Researcher: A phenylalanine sits among the acidic helices of this site on a Colwelliaceae phosphorelay protein.

The target is: MVIKLSVDGATTVAEIQEFDQALIQGYLENLGVSVVERMLDLYIQQSAIYLQEIEQAIATESQDDWQERCHKMKGAAASVGLMNIHAFMADIEKSTLPWAEKDQLIEQVSELNVEAIERFKVWLAKVS

The starting nanobody is: DVQLVESGGGLVQAGGSLRLSCAASGFTFSRRGMYWGRQAPGKGREWVSGIRRDGNKKAYASSVKGRFTISRDNAKNTLYLQMNNLKPEDTALYYCARYILVLGLGLFMYWGQGTQVTVSS

Folding the sequences together gives this model.
């Protein structure tokens, strides 16, 4: 499959909310910004663990473990409103790509997760 | 625009060597893992070799392990495939590729037009 994309700008990205703003605004109103920041800190710790467990699923070539850990990462992202990471995990959770290609996918997810966390911090500072 | 431009293919006799290059532009090459694939006439695409963004992990299809070496130069935005001890069954169109997440649309694979490698007996 060949598609042409602009790395510096993607028109489809502009149409998708990166953050579940209704969810996060509800947290802000009911719990306050300091609690939301602690929720993000927990996500940072949990997502690092889940990504390590996915690496292990690749090393053992376990499709069951791959799907289970991708599912957990997907749920963690949704719970803090990181919609892009949620979408990524949803797309790859049931993938049957060769294990060497799955390894490259998880490298990309790890980088995107770091970027999403940084953008979340910036966004949260603006809205709180 | 994202572009992947392969070069270095040609005709070579069995047992010979070639070095393929892939010039990348239009994206942050150093932040992405890269792959070589190949397609023989009348056959589907075959994954050949992959490399992580910093070059710290490499993987090879069993058919090329020990003969092919993938590498990258992030300063030059270039991916390489050193192919040694070539066999007639290595004859194919070789292309470099990457996976691209398009937010809201899913995961896609992007690959270049390729460079022809022909190995004669």
């Amino acid at each position: 499959m060949v598609i042409k994309l602009s790395v510096d700008g993607a028109t489809t990205v502009a149409e998708i909310q990166e953050f579940d703003q209704a969810l996060i605004q509800g947290y802000l109103e009911n719990l306050g910004v300091s609690v939301v920041e602690r929720m993000l800190d927990l996500y940072i710790q949990q997502s690092a663990i889940y990504l390590q467990e996915i690496e292990q699923a690749i090393a053992t070539e376990s499709q069951d473990d791959w799907q289970e850990r991708c599912h957990k990462m997907k749920g963690a992202a949704a719970s803090v409103g990181l919609m892009n990471i949620h979408a990524f995990m949803a797309d790859i959770e049931k993938s049957t790509l060769p294990w060497a290609e799955k390894d490259q996918l998880i490298e990309q997810v790890s980088e995107l997760n770091v970027e999403a966390i940084e953008r979340f911090k910036v966004w949260l500072a603006k809205v709180s | 625009d994202v572009q992947l431009v392969e070069s270095g293919g040609g005709l070579v006799q069995a047992g010979g060597s070639l070095r393929l290059s892939c010039a990348a532009s239009g994206f942050t090459f150093s932040r992405r893992g890269m792959y070589w694939g190949r397609q023989a006439p009348g056959k589907g695409r075959e994954w050949v070799s992959g490399i992580r963004r910093d070059g710290n992990k490499k993987a090879y299809a069993s058919s090329v392990k020990g003969r092919f070496t993938i590498s990258r130069d992030n300063a030059k935005n270039t991916l390489y495939l050193q192919m040694n001890n070539l066999k007639p069954e290595d004859t194919a169109l070789y292309y470099c590729a990457r996976y691209i997440l398009v937010l809201g649309l899913g995961l896609f694979m992007y690959w270049g037009q390729g460079t022809q490698v022909t190995v004669s007996s």

Modeller: Every structure and binding effect here comes from computation rather than experiment. Numbering runs sequentially along each chain, without an antibody scheme. Changed residues are always the binder's, and the partners they touch are the target's.

Researcher: Tyr99 in CDR3 lies against Leu97 and Leu105 and hydrogen-bonds to Glu101. Is tyrosine 99 to phenylalanine enhancing, neutral or detrimental?

Modeller: Detrimental, as predicted here. No reliable pose emerges, but the missing hydroxyl suggests that bond matters.

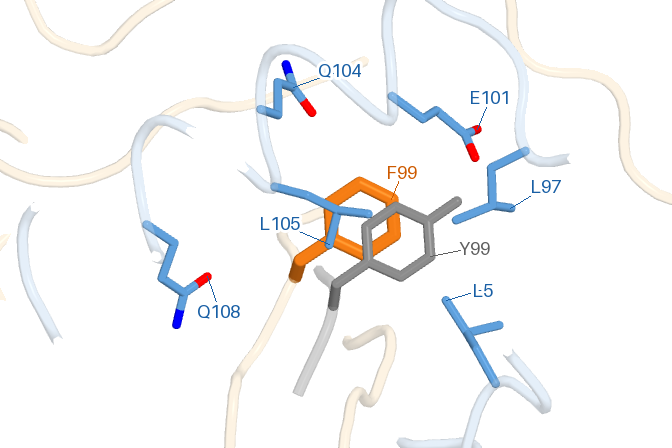
Tyrosine 99 to phenylalanine near Glu101 and Leu105, with the old side chain gray, the new orange and target residues blue. These views use one predicted model apiece and draw its polar contacts as dashes; only those that persist from model to model count as bonds in the text.

Researcher: Gly33 in CDR1 grazes Gln104 and Glu107, while Arg52 in CDR2 salt-bridges Glu55 and Asp103. Which way do glycine 33 to leucine and arginine 52 to phenylalanine push binding?

Modeller: Sharply downward in the prediction. Lost charge pairing is plausible, though the pose is uncertain.

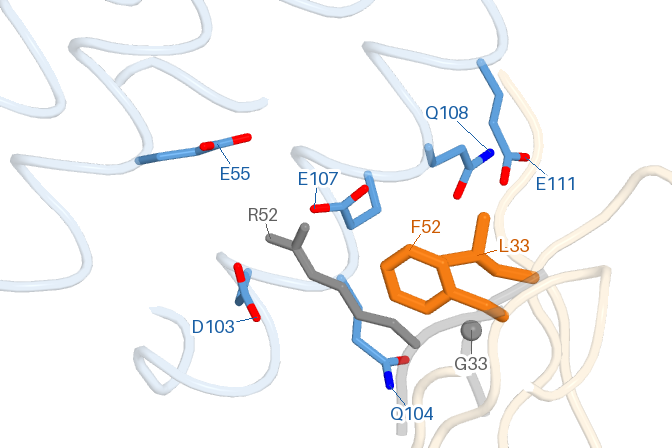
Glycine 33 to leucine and arginine 52 to phenylalanine, near target Glu55, Asp103 and Glu107.

Researcher: In CDR3, Gly106 skims Asp91 and Leu107 rests on Leu105. Do glycine 106 to tyrosine and leucine 107 to tyrosine weaken or strengthen the grip?

Modeller: They greatly weaken the predicted grip. Two rings may crowd the loop, but there is no dependable structure to check.

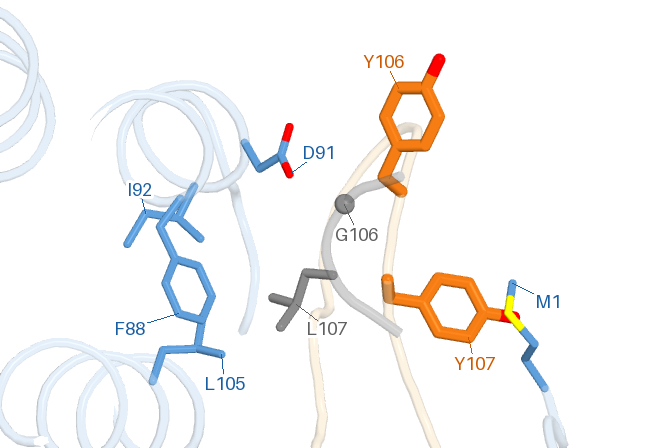
Glycine 106 and leucine 107 to tyrosine, laid onto the earlier pose near target Asp91 and Leu105.

Researcher: Tyr35 in CDR1 touches Gln104, and Arg52 pairs with its two acids. Is the variant with tyrosine 35 to isoleucine and arginine 52 to serine worse than the baseline?

Modeller: Yes, it is predicted to bind worse. Its placement is unclear, and either change could be responsible.

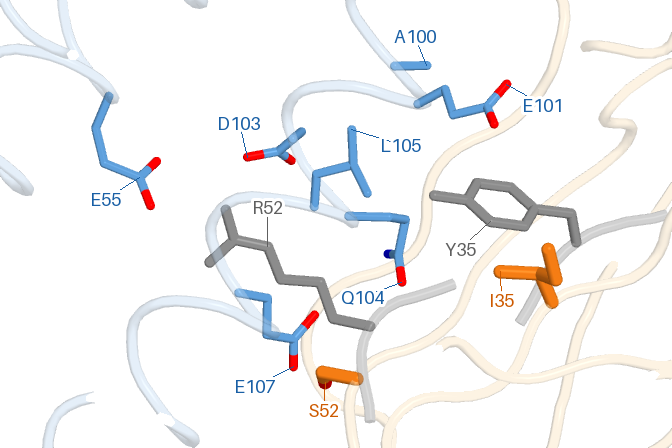
Tyrosine 35 to isoleucine and arginine 52 to serine, near target Glu55, Asp103 and Gln104.

Researcher: Lys57 in CDR2 just reaches Asp103, and Leu103 in CDR3 meets Asn84. Do lysine 57 to threonine and leucine 103 to alanine favour binding?

Modeller: They favour it in the model, and both enter the baseline. Thr57 has no lasting contact, while Ala103 touches Asn84 and Phe88. The smaller side chain may settle closer, but neither change earns separate credit.

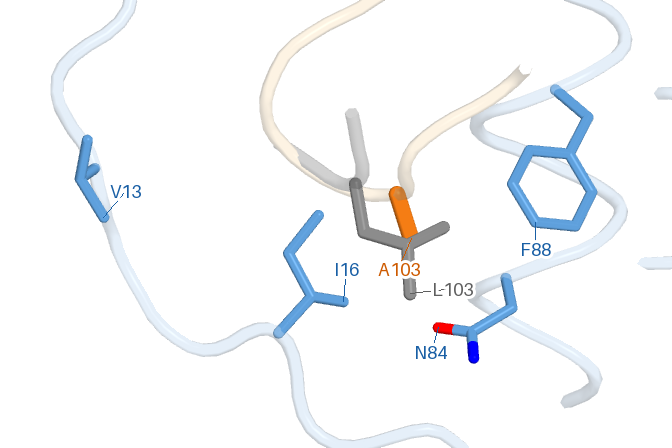
Leucine 103 to alanine, near target Asn84 and Phe88.

Researcher: Tyr99, still bonded to Glu101, contacts Leu5, Leu97, Gln104 and Leu105. How would you classify tyrosine 99 to histidine?

Modeller: As enhancing predicted affinity, so it is kept. His99 retains the Glu101 bond and a backbone bond to Gln108. A compact polar ring probably fits better beside the acid.

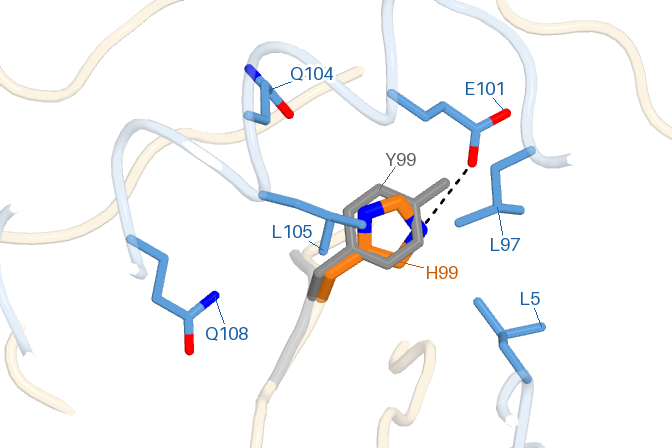
Tyrosine 99 to histidine, near target Glu101 and Gln108.

Researcher: In CDR3, Arg98 brushes Gln108, and Leu101 nestles against Phe88, Ile92 and Leu112. Where do arginine 98 to glutamine and leucine 101 to tryptophan push binding?

Modeller: Upward, by the prediction, and both carry forward. Gln98 only grazes Gln104. Trp101 spans Asn84, Ala87, Phe88 and Leu112 and hydrogen-bonds to Asp91. Its broad ring and NH seem suited to a greasy patch with an acidic edge, although its effect is not isolated.

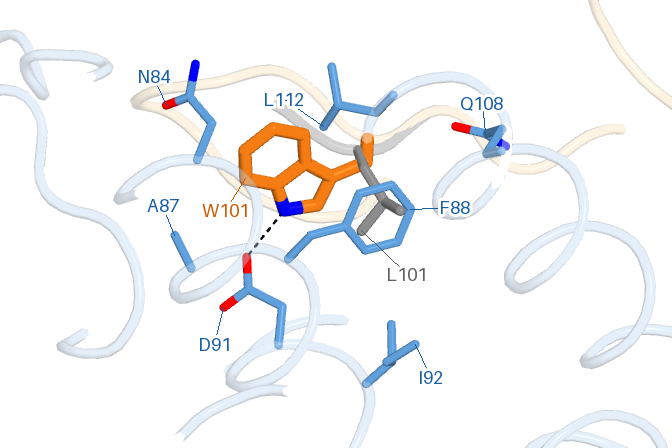
Leucine 101 to tryptophan, near target Phe88, Asp91 and Leu112.

Researcher: Arg52 holds Glu55 and Asp103, and His99 holds Glu101. Do arginine 52 to phenylalanine and histidine 99 to phenylalanine loosen or tighten the grip?

Modeller: The modelled grip loosens greatly. Both rings still touch the target, but those polar links vanish, which is the likely cost.

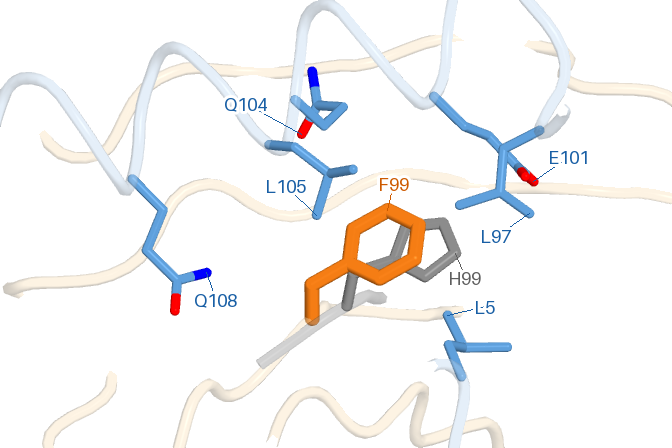
Histidine 99 to phenylalanine, near target Glu101 and Leu105.

Researcher: Arg52 has its salt bridges, while Thr57 lacks a regular partner. Is arginine 52 to phenylalanine with threonine 57 to lysine worse than the baseline?

Modeller: No, predicted binding is comparable, and the baseline stays. Phe52 moves against Ile58, Trp99 and Ala100, and Lys57 bonds to the backbone of Ala59. These contacts may offset the lost bridges.

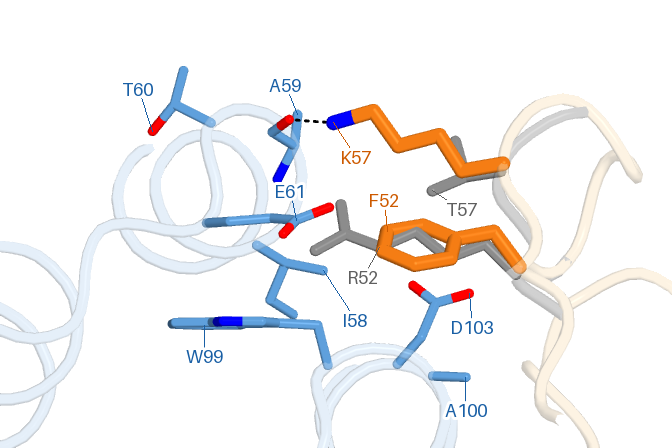
Arginine 52 to phenylalanine and threonine 57 to lysine near target Ala59 and Trp99, with the old binder laid onto the new pose.

Researcher: Arg52 reaches two acids, and Tyr110 in CDR3 covers Val2. Do arginine 52 to lysine and tyrosine 110 to glutamate favour or disfavour binding?

Modeller: They strongly disfavour predicted binding. Lys52 bridges only Asp103, and Glu110 leaves Val2. Positive charge alone may not replace arginine's forked tip, though the lost aromatic packing could also matter.

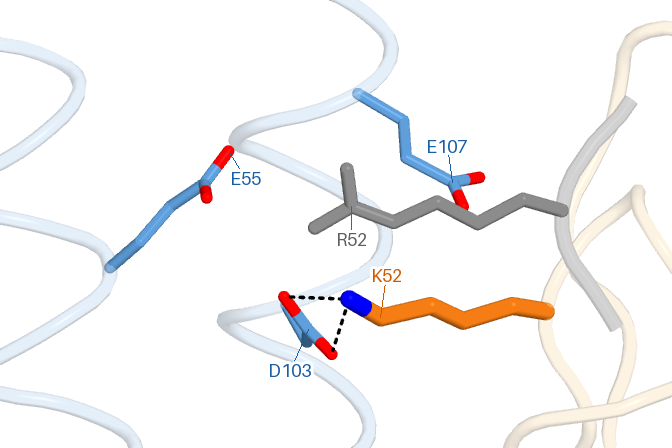
Arginine 52 to lysine, near target Glu55 and Asp103.

Researcher: Tyr35 now hydrogen-bonds to Glu101, and Trp101 covers the Phe88 patch. How do tyrosine 35 to threonine and tryptophan 101 to tyrosine rate?

Modeller: Highly detrimental to computed affinity. Thr35 loses Glu101, while Tyr101 keeps an Asp91 bond but gives up Asn84, Gln108 and Leu112. Both replacements may be too small.

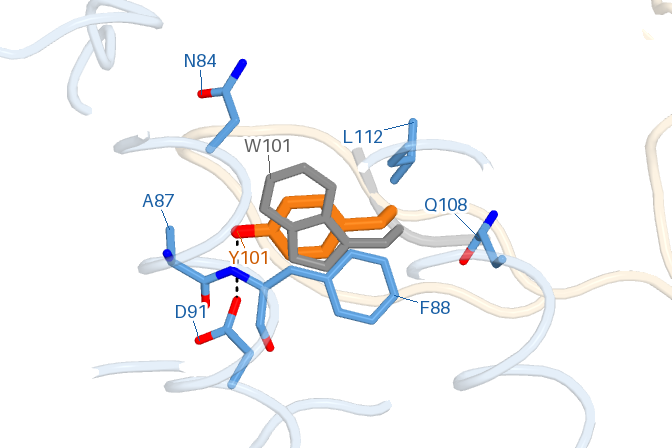
Tryptophan 101 to tyrosine, near target Phe88, Asp91 and Leu112.

Researcher: Arg52 pairs with Glu55 and Asp103, and Trp101 with Asp91. Which way do arginine 52 to phenylalanine and tryptophan 101 to arginine move binding?

Modeller: Far downward, the model says. No trustworthy pose explains it, but two anchors may be lost at once.

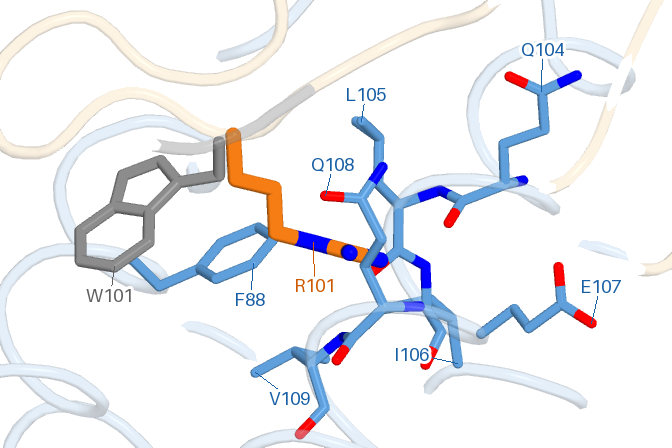
Tryptophan 101 to arginine, laid onto the earlier pose near target Phe88 and Gln108.

Researcher: Met109 in CDR3 touches Leu5 and pairs backbones with Ile3, while Arg52 bridges its acids. What do arginine 52 to tyrosine and methionine 109 to valine do to the grip?

Modeller: They are expected to weaken it severely. Tyr52 lies against Ile58 and Trp99 without salt bridges, and Val109 hardly reaches Ile3 or Leu5. Both losses could contribute.

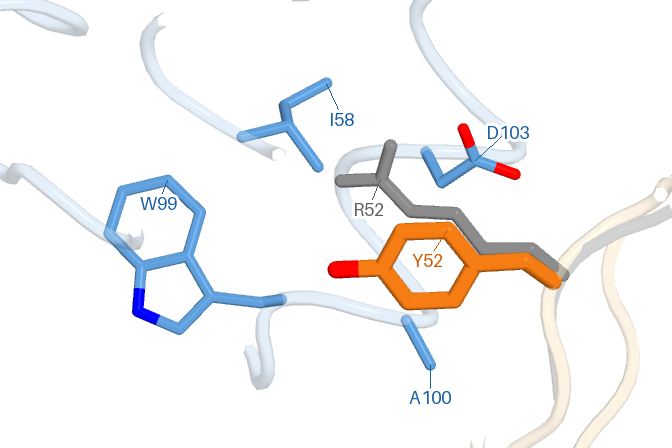
Arginine 52 to tyrosine near target Ile58 and Trp99, with the old binder laid onto the new pose.

Researcher: His99 bonds to Glu101 and, through its backbone, Gln104 and Gln108. Is histidine 99 to phenylalanine alone worse than the baseline?

Modeller: Yes, predicted binding is worse. Phe99 keeps the packing but loses the Glu101 and Gln104 bonds. Since it also trails tyrosine, this position apparently needs a hydrogen-bond donor.

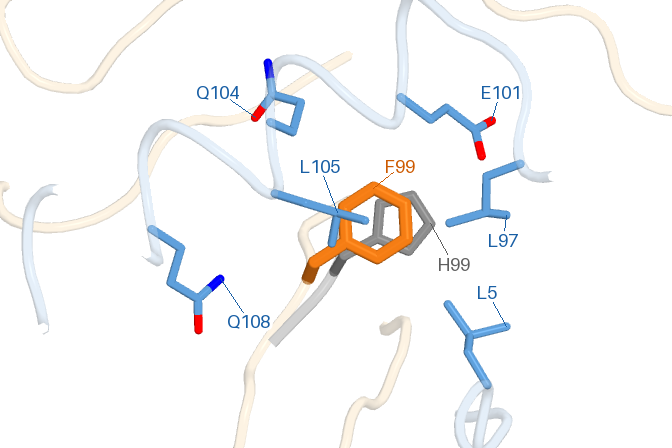
Histidine 99 to phenylalanine, near target Glu101 and Gln104.

Researcher: Besides its bridges, Arg52 leans on Glu107. Does arginine 52 to phenylalanine alone favour binding?

Modeller: It heavily disfavours it in the model. Phe52 touches Ala100 and Asp103 without pairing charges, and binder Arg31 loses its Glu115 bridge. Arg52 probably helps position the neighbouring loop too.

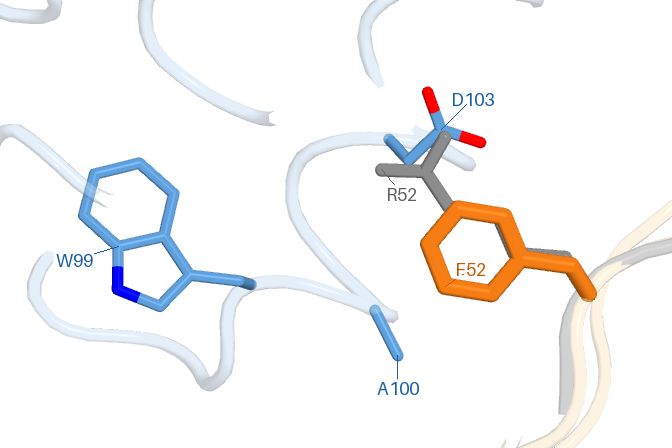
Arginine 52 to phenylalanine near target Ala100 and Asp103, with the old binder laid onto the new pose.

Researcher: Gly33 now bonds through its backbone to Glu107, and Phe108 in CDR3 rests on Val2 and Lys4. How would you classify glycine 33 to leucine with phenylalanine 108 to histidine?

Modeller: Detrimental to predicted affinity. The pose shifts, Leu33 meets Ala100, Glu101 and Gln104, and His108 finds no stable partner. Added bulk at 33 may displace the binder, though the changes are not separated.

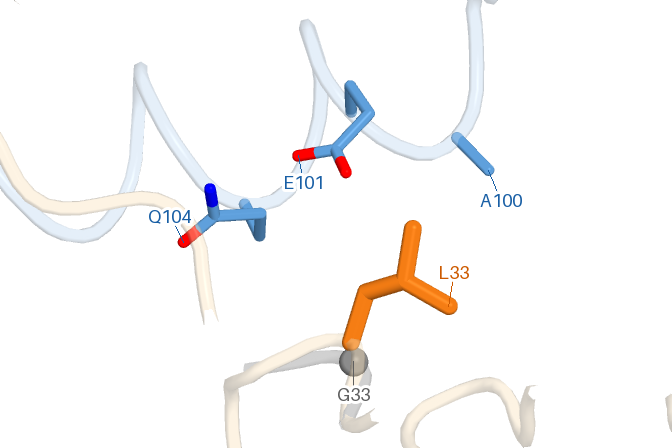
Glycine 33 to leucine near target Ala100, Glu101 and Gln104, with the old binder laid onto the new pose.

Researcher: In CDR3, Ala103 now only skims Asn84, and the binder's Leu105 bonds through its backbone to Lys4. Where do alanine 103 to tyrosine and leucine 105 to tryptophan push binding?

Modeller: Predicted binding stays about level, so neither is kept. Tyr103 adds contacts including Ile16, Gln17 and Met83, and Trp105 retains the Lys4 bond. The contacts do not explain why nothing is gained.

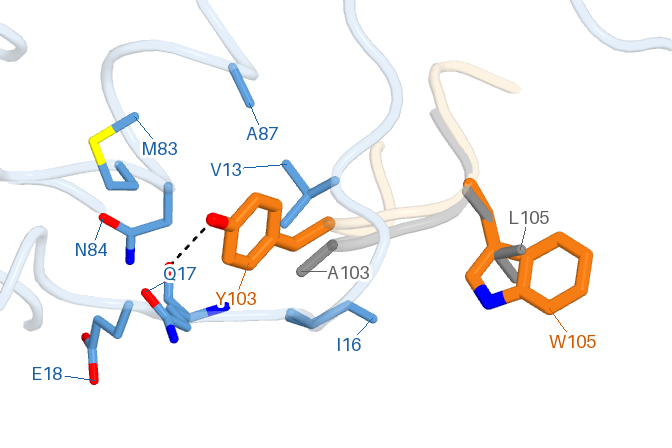
Alanine 103 to tyrosine and leucine 105 to tryptophan, near target Ile16, Gln17 and Met83.

Researcher: Which design is best overall?

Modeller: The one carrying Thr57, Gln98, His99, Trp101 and Ala103, predicted to bind far better than the start: DVQLVESGGGLVQAGGSLRLSCAASGFTFSRRGMYWGRQAPGKGREWVSGIRRDGNTKAYASSVKGRFTISRDNAKNTLYLQMNNLKPEDTALYYCAQHIWVAGLGLFMYWGQGTQVTVSS

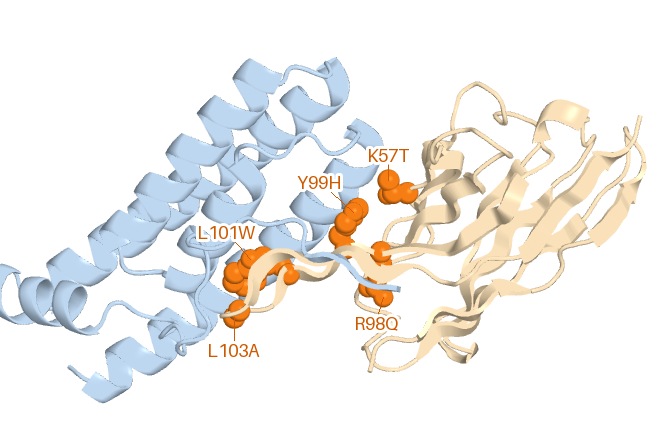
The final complex, with the target pale blue, the binder pale orange and side chains that differ from the start as orange spheres.

Researcher: What does this target want from a binder?

Modeller: The predictions favour arginines at binder positions 31, 52 and 53, facing the acidic helices. At 99 they prefer a small ring that donates a hydrogen bond to target Glu101. Paired changes also support tyrosine at 35 and tryptophan at 101, the latter covering target Phe88 while bonding to Asp91. Binder residues 107 to 111 run along the target's N-terminal strand, combining backbone bonds with large hydrophobic side chains.

The predictions argue against phenylalanine at 99 and against replacing Arg52, whose loss is tolerated only alongside Lys57. Less certainly, they discourage bulk at 33, tyrosines at 106 and 107, and smaller or more polar side chains at 108 to 110.